# Fitting an antibody to a charged helical surface

A helix that carries arginines beside nonpolar side chains poses a mixed chemical problem: a binder must cover the greasy patches while compensating any charged group that it takes out of water. The target here, a bacterial polymerase nucleotidyl transferase domain-containing protein, presented such a surface to an antibody Fv.

Target sequence: MHSAIAQHLPRIATICQRFGVRRLEVFGSAARAEDFDPGTSDVDFLVEFADNAPVGLHSFFGTKAALEQLLGRPVDLIEPDAVRNPYVLASINRHREPVYVAA

Starting antibody: VH: QVQLVQSGAEVKKPGSSVKVSCKASGYTFTDYFMSWVRQAPGQGLEYLGIILLKLDWTNYNEKFKGRVTITADKSTSTAYMELSSLRSEDTAVYYCARSPVSKTDDNTNDDVWGQGTMVTVSS VL: DVVMTQSPLSLPVTLGQPASISCRSSQSVTDVLGYSQIYWFQQRPGQSPRRLIYENSNRDSGVPDRFSGSGSGTDFTLKISRVEAEDVGVYYCMQEVHLPYTFGQGTKLEIK

Residues are numbered sequentially along each chain, not by an antibody convention. Initially, the heavy chain lay against the target helix from A6 to Q17 and the terminal segment from P98 to A103. The light chain met target R11 and R18 and a patch formed by I15, F19, A66, Q69 and L70.

All structures were computed, and each change in binding reflects how a structure predictor rated that variant's interface, not a measurement. Each candidate was made from the parent sequence, meaning the best design up to that point.

## Light-chain L to Y at position 99

Light-chain L99, in CDR-L3, only grazed target Q7 and P10. When it became tyrosine, the modelled interface deteriorated sharply. The antibody could not be placed reliably, so the new contacts were unknown, but the rigid ring may have needed more room than was available.

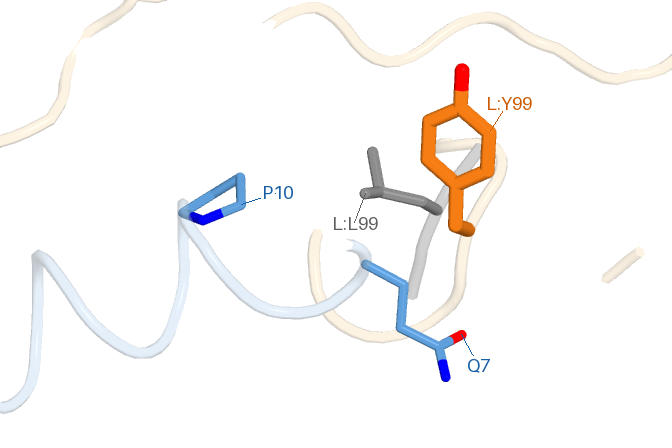
Light-chain L to Y at position 99, overlaid on the parent pose, with the old side chain gray, the new one orange and target Q7 and P10 blue. Dashes in these pictures mark polar contacts in a single prediction; the description keeps to bonds found in a majority of the models.

## Light-chain V to E at position 97

Glutamate replaced light-chain V97, a CDR-L3 residue in marginal contact with target R11. The modelled interface improved, and this candidate became the parent sequence. E97 formed a salt bridge with R11, suggesting that a longer, negative side chain could use a charge that valine had left unmatched. Elsewhere, heavy-chain S102 gained a hydrogen bond to target Q17, and light-chain D31 packed against R11.

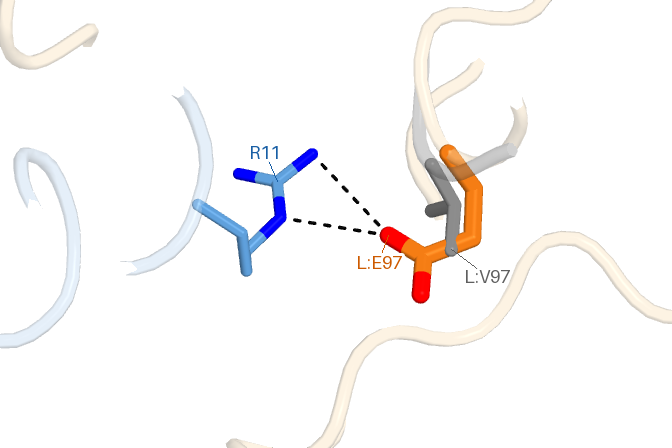
Light-chain V to E at position 97, beside target R11.

## Light-chain L to M at position 99

Light-chain L99, now brushing only target Q7, was changed to methionine. The modelled interface deteriorated. Methionine made a glancing contact with target P10 instead, perhaps too little to repay the cost of ordering a more flexible side chain.

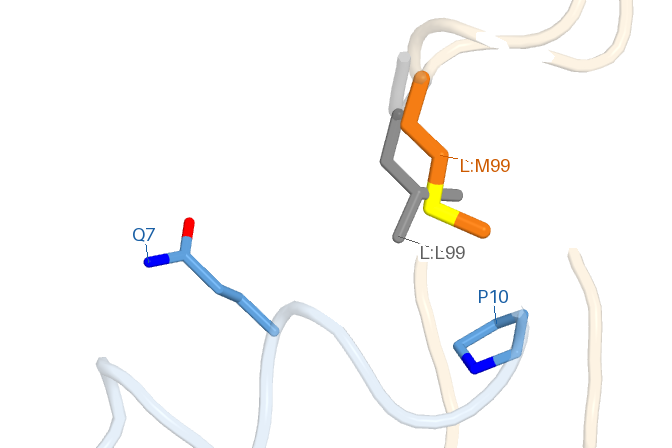
Light-chain L to M at position 99, near target Q7 and P10.

## Light-chain Q to W at position 37

In CDR-L1, light-chain Q37 rested against target R11. Substituting tryptophan caused a large deterioration in the modelled interface, and no dependable pose emerged. The bulky indole probably fitted poorly beside the arginine.

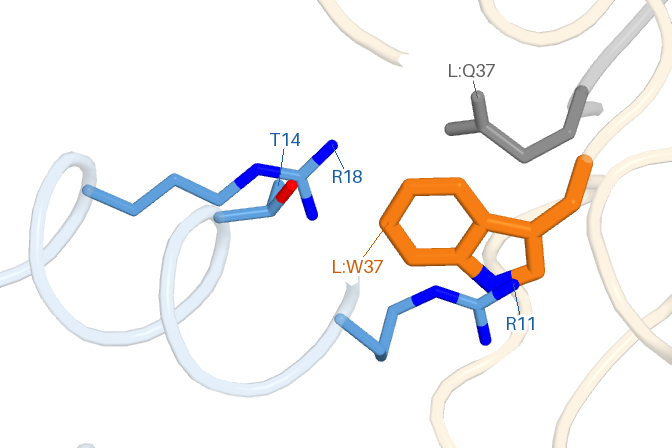
Light-chain Q to W at position 37, with target R11, T14 and R18.

## Heavy-chain W to R at position 57 and light-chain V to S at position 32

Heavy-chain W57 covered target A6, L9 and P10, while light-chain V32 met target I15, A66, Q69 and L70. With arginine and serine in their respective places, the modelled interface deteriorated greatly and the antibody's placement became uncertain. Both substitutions put polar groups where largely nonpolar surfaces had met, so either could have been responsible.

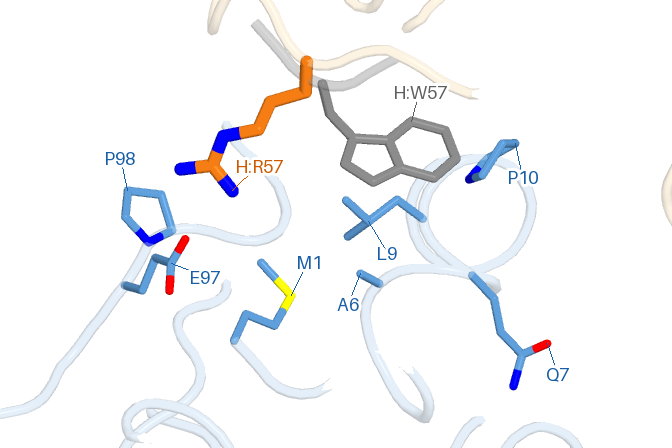
Heavy-chain W to R at position 57, overlaid on the parent pose near target A6, L9 and P10.

## Heavy-chain S to V at position 102 and light-chain Q to E at position 37

Valine replaced heavy-chain S102, a CDR-H3 residue hydrogen-bonded to target Q17, and glutamate replaced light-chain Q37 against target R11. Together they improved the modelled interface, and both entered the parent sequence.

V102 gave up the hydrogen bonds but packed against target T14, Q17 and R18, and neighboring heavy-chain V101 also reached Q17. E37 kept its contact with R11 and added a salt bridge, supplying charge with little change of shape. Broader packing and charge pairing were both plausible benefits, although their contributions could not be separated.

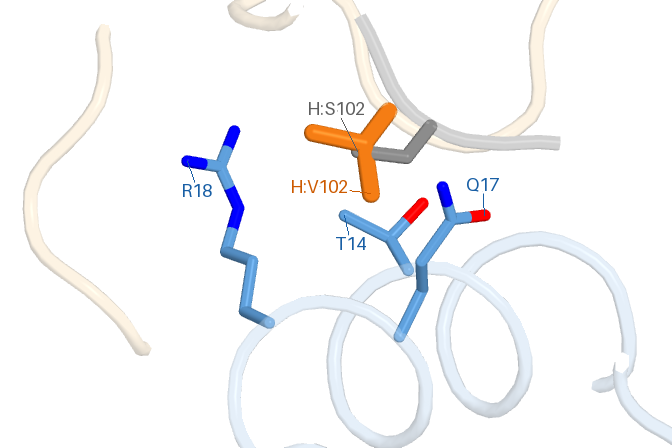
Heavy-chain S to V at position 102, with target T14, Q17 and R18.

## Heavy-chain D to A at position 111

Heavy-chain D111, in CDR-H3, had no consistent contact with the target. Alanine left the modelled interface essentially unchanged, so the parent sequence was retained. A111 was equally uninvolved, which probably explained the tolerance, although heavy-chain V102 lost its contact with target T14.

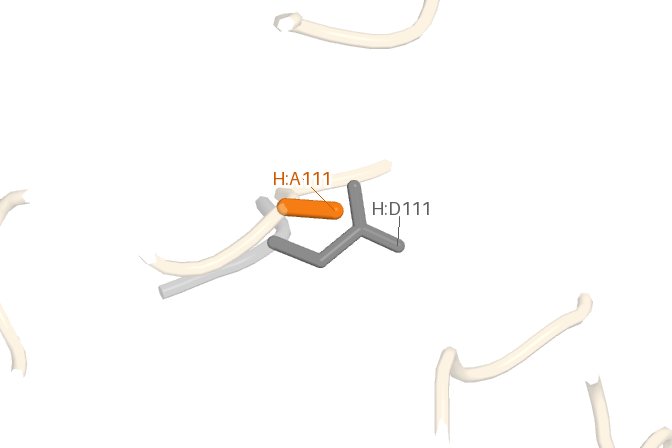
Heavy-chain D to A at position 111, with no target residue close enough to show.

## Heavy-chain V to A at position 101 and light-chain D to Y at position 31

Heavy-chain V101 touched target A13 and Q17 and made a backbone hydrogen bond with T14; light-chain D31 formed a salt bridge with target R11. They became alanine and tyrosine, respectively, and the modelled interface deteriorated markedly.

A101 scarcely reached Q17. Y31 spread over target R11, R18, A66 and Q69 and hydrogen-bonded to R18, but the salt bridge disappeared, and light-chain V32 and L33 lost packing against target I15 and R18, respectively. The new contacts apparently could not offset the combined losses.

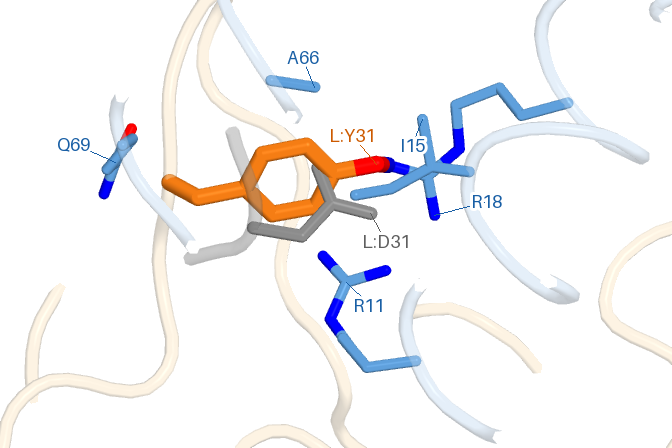
Light-chain D to Y at position 31, with the parent overlaid on the new pose near target R11, R18, A66 and Q69.

## Light-chain D to T at position 31

Light-chain D31, paired with target R11, was next changed alone, to threonine. A severe deterioration of the modelled interface followed, leaving no trustworthy pose. Threonine is similar in size but neutral and branched, so loss of the charge was a likely cause.

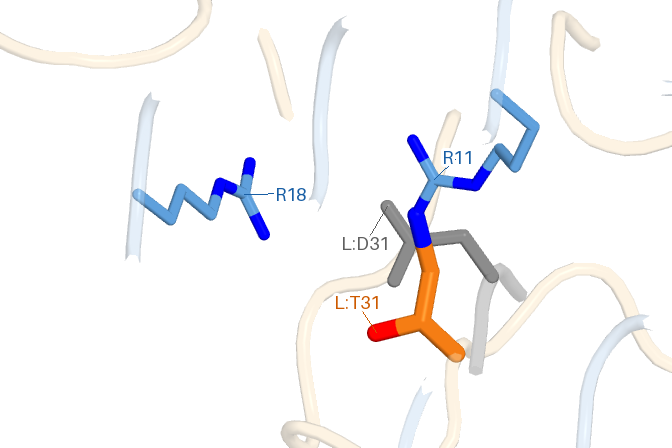
Light-chain D to T at position 31, near target R11 and R18.

## Heavy-chain V to F at position 101 and V to S at position 102

Between them, heavy-chain V101 and V102 contacted target A13, T14, Q17 and R18. The modelled interface deteriorated steeply when the first became phenylalanine and the second reverted to serine. F101 merely skimmed T14, as S102 did Q17. Heavy-chain L52 also lost contact with target P10, although heavy-chain W57 gained a hydrogen bond to the target backbone at A6. The compact valines seemed to fit the helix better.

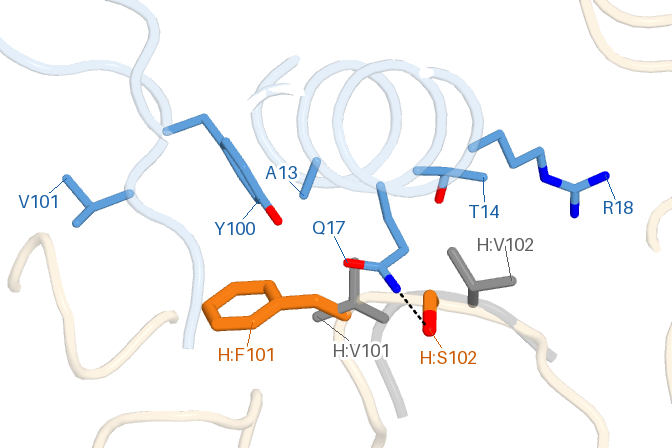
Heavy-chain V to F at position 101 and V to S at position 102, near target A13, T14, Q17 and R18.

## Heavy-chain W to Y at position 57

Tyrosine replaced heavy-chain W57, the CDR-H2 residue lying over target A6, L9 and P10. The modelled interface deteriorated substantially. Y57 retained A6 and L9 and hydrogen-bonded to the backbone of A6, but no longer covered P10. The breadth of the indole probably mattered more than aromatic character alone.

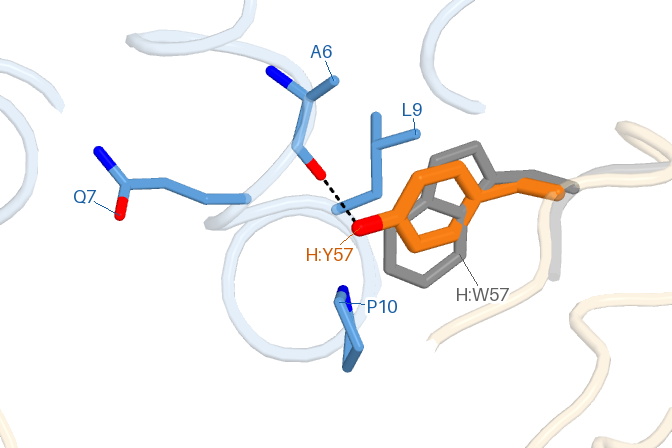
Heavy-chain W to Y at position 57, with target A6, Q7, L9 and P10.

## Light-chain L to V at position 33 and Y to F at position 35

Light-chain L33 lay against target I15, R18 and F19, while light-chain Y35 both packed against and hydrogen-bonded to R18. Trimming them to valine and phenylalanine made the modelled interface deteriorate. V33 no longer reached I15, and F35, lacking the hydroxyl, kept the packing without the hydrogen bond. Either loss could have contributed.

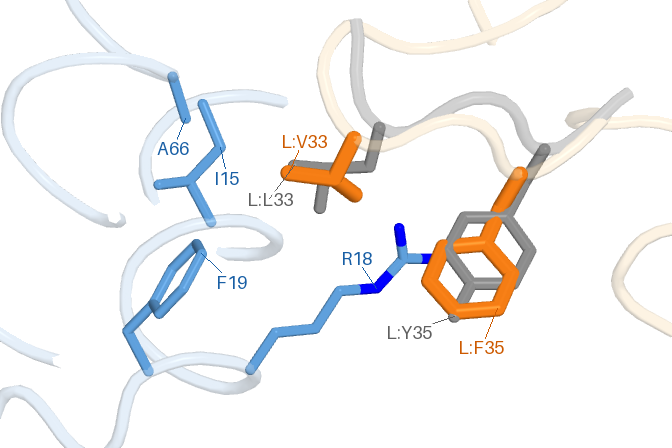
Light-chain L to V at position 33 and Y to F at position 35, near target I15, R18 and F19.

## Heavy-chain F to I at position 33 and light-chain V to I at position 32

Isoleucine replaced both heavy-chain F33, which met target P10 and A13 from CDR-H1, and light-chain V32, which met target I15, Q69 and L70. The modelled interface deteriorated greatly. Heavy-chain I33 made no lasting contact, whereas light-chain I32 kept its partners and added target A66. This suggested that losing the ring was costly, without excluding crowding by I32.

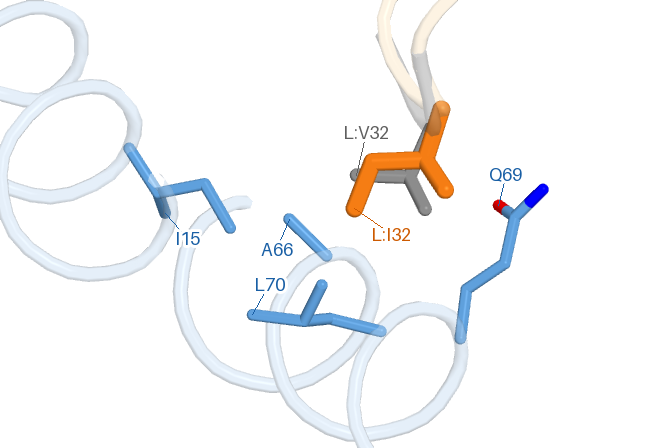
Light-chain V to I at position 32, with target I15, A66, Q69 and L70.

## Heavy-chain K to R at position 54 and light-chain Y to M at position 101

Heavy-chain K54 leaned on target V101 and hydrogen-bonded to the target backbone at A102; light-chain Y101 lightly touched target P10. Changing them to arginine and methionine, respectively, brought a major deterioration in the modelled interface. With no reliable pose, contacts could not explain the result or implicate either substitution.

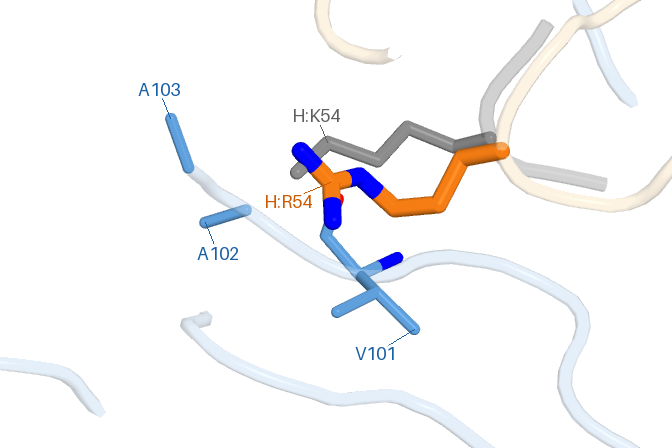
Heavy-chain K to R at position 54, near target V101, A102 and A103.

## Light-chain E to D at position 37

Light-chain E37, which packed against target R11 and formed a salt bridge with it, was shortened to aspartate. The modelled interface deteriorated sharply. D37 retained both interactions, but a backbone hydrogen bond between light-chain E96 and R11 was lost. The shorter acid may have disturbed the geometry around the arginine, although the contacts only partly explained so large an effect.

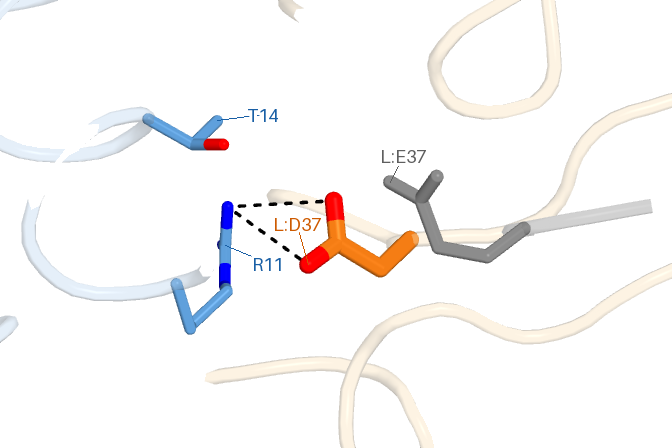
Light-chain E to D at position 37, beside target R11 and T14.

## Heavy-chain K to Y at position 103

Heavy-chain K103, in CDR-H3, made no persistent contact with the target. With tyrosine there, the modelled interface improved, and the candidate became the parent sequence. Y103 only brushed target R18, too little to explain the gain clearly. Removing a positive charge near an arginine-rich surface may have helped, as may a change in the loop's preferred shape.

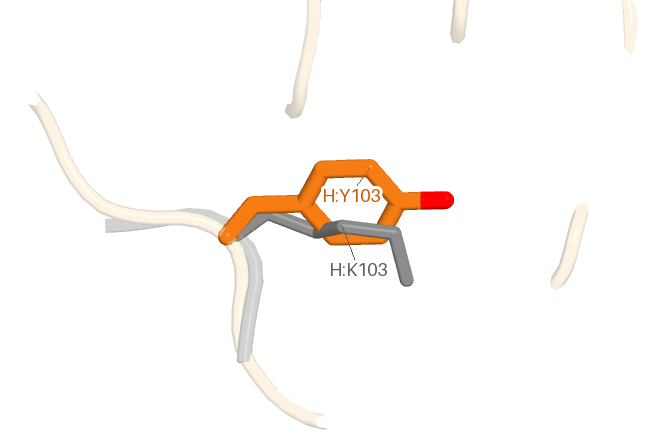
Heavy-chain K to Y at position 103, with no target residue near enough to be drawn.

## Light-chain D to P at position 31

Proline took the place of light-chain D31, a salt-bridge partner of target R11. The modelled interface deteriorated severely, and no convincing placement was found. Like tyrosine and threonine, proline removed the negative charge; it may also have distorted the CDR-L1 backbone.

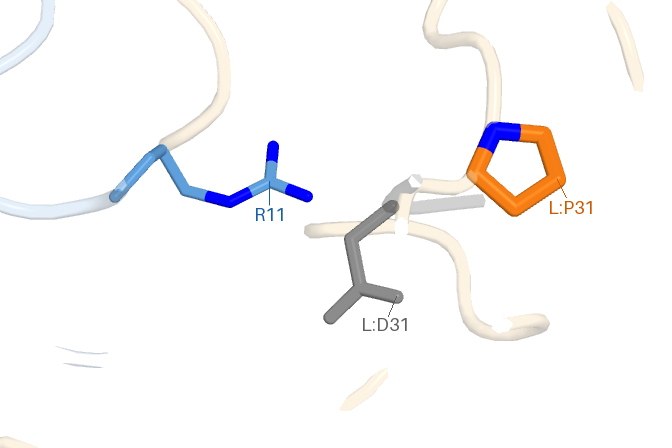
Light-chain D to P at position 31, beside target R11.

## Heavy-chain L to W at position 55

Heavy-chain L55 nestled between L9 on the target helix and P98 and V99 on a target strand. Tryptophan produced a large deterioration in the modelled interface. The antibody adopted a different pose, with W55 against target F61, K64, A65 and E68 and hydrogen-bonded to E68. The indole was probably too large for the original niche.

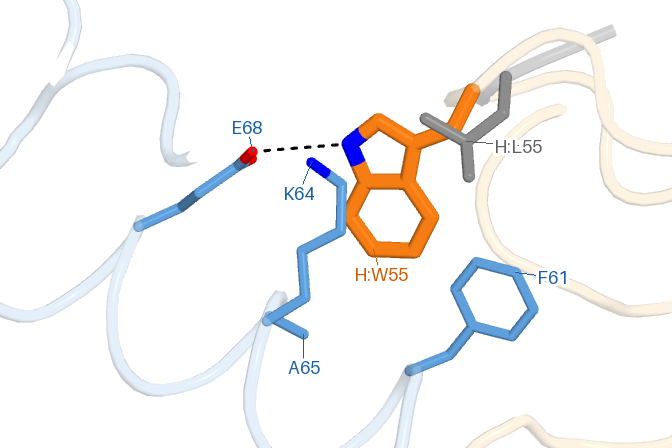
Heavy-chain L to W at position 55, with the parent overlaid on the new pose near target F61, K64, A65 and E68.

## The resulting design

The best design carried light-chain V to E at position 97 and Q to E at position 37, together with heavy-chain S to V at position 102 and K to Y at position 103. Its modelled interface was greatly improved over the start, although the prediction was only moderately confident.

Final antibody: VH: QVQLVQSGAEVKKPGSSVKVSCKASGYTFTDYFMSWVRQAPGQGLEYLGIILLKLDWTNYNEKFKGRVTITADKSTSTAYMELSSLRSEDTAVYYCARSPVVYTDDNTNDDVWGQGTMVTVSS VL: DVVMTQSPLSLPVTLGQPASISCRSSQSVTDVLGYSEIYWFQQRPGQSPRRLIYENSNRDSGVPDRFSGSGSGTDFTLKISRVEAEDVGVYYCMQEEHLPYTFGQGTKLEIK

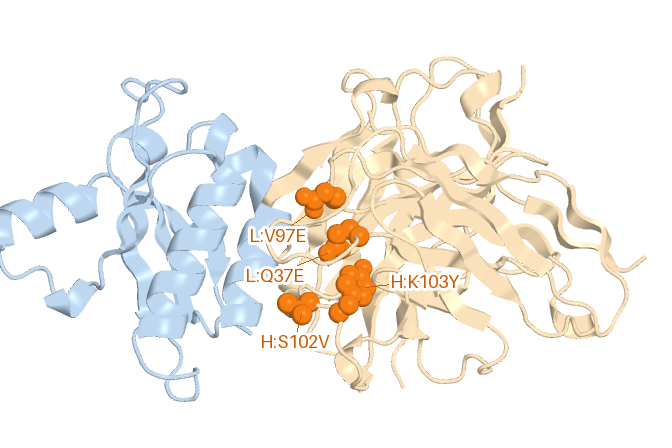
The final complex, with the target pale blue, the antibody pale orange and side chains that differ from the start as orange spheres.

## What the target wants from a binder

The predictions favored acidic side chains around the target's arginines. Light-chain D31, E37 and E97 paired with R11, while light-chain E55 and Y35 offered R18 a salt bridge and a hydrogen bond. Reach appeared to matter alongside charge, since aspartate could not stand in for glutamate at light-chain position 37.

They also favored closely fitted nonpolar packing: aromatic heavy-chain F33 and W57 over target P10, heavy-chain L55 between helix and strand, compact heavy-chain valines at 101 and 102 along the helix, and light-chain V32 and L33 around target I15. At the edge, heavy-chain position 103 did better with tyrosine than lysine. Several packing preferences rested on paired substitutions and were therefore less certain.

The changes to avoid, by these predictions, were removing the acid at light-chain 31, shrinking the ring at heavy-chain 57, and introducing large aromatics at heavy-chain 55 or light-chain 37 and 99.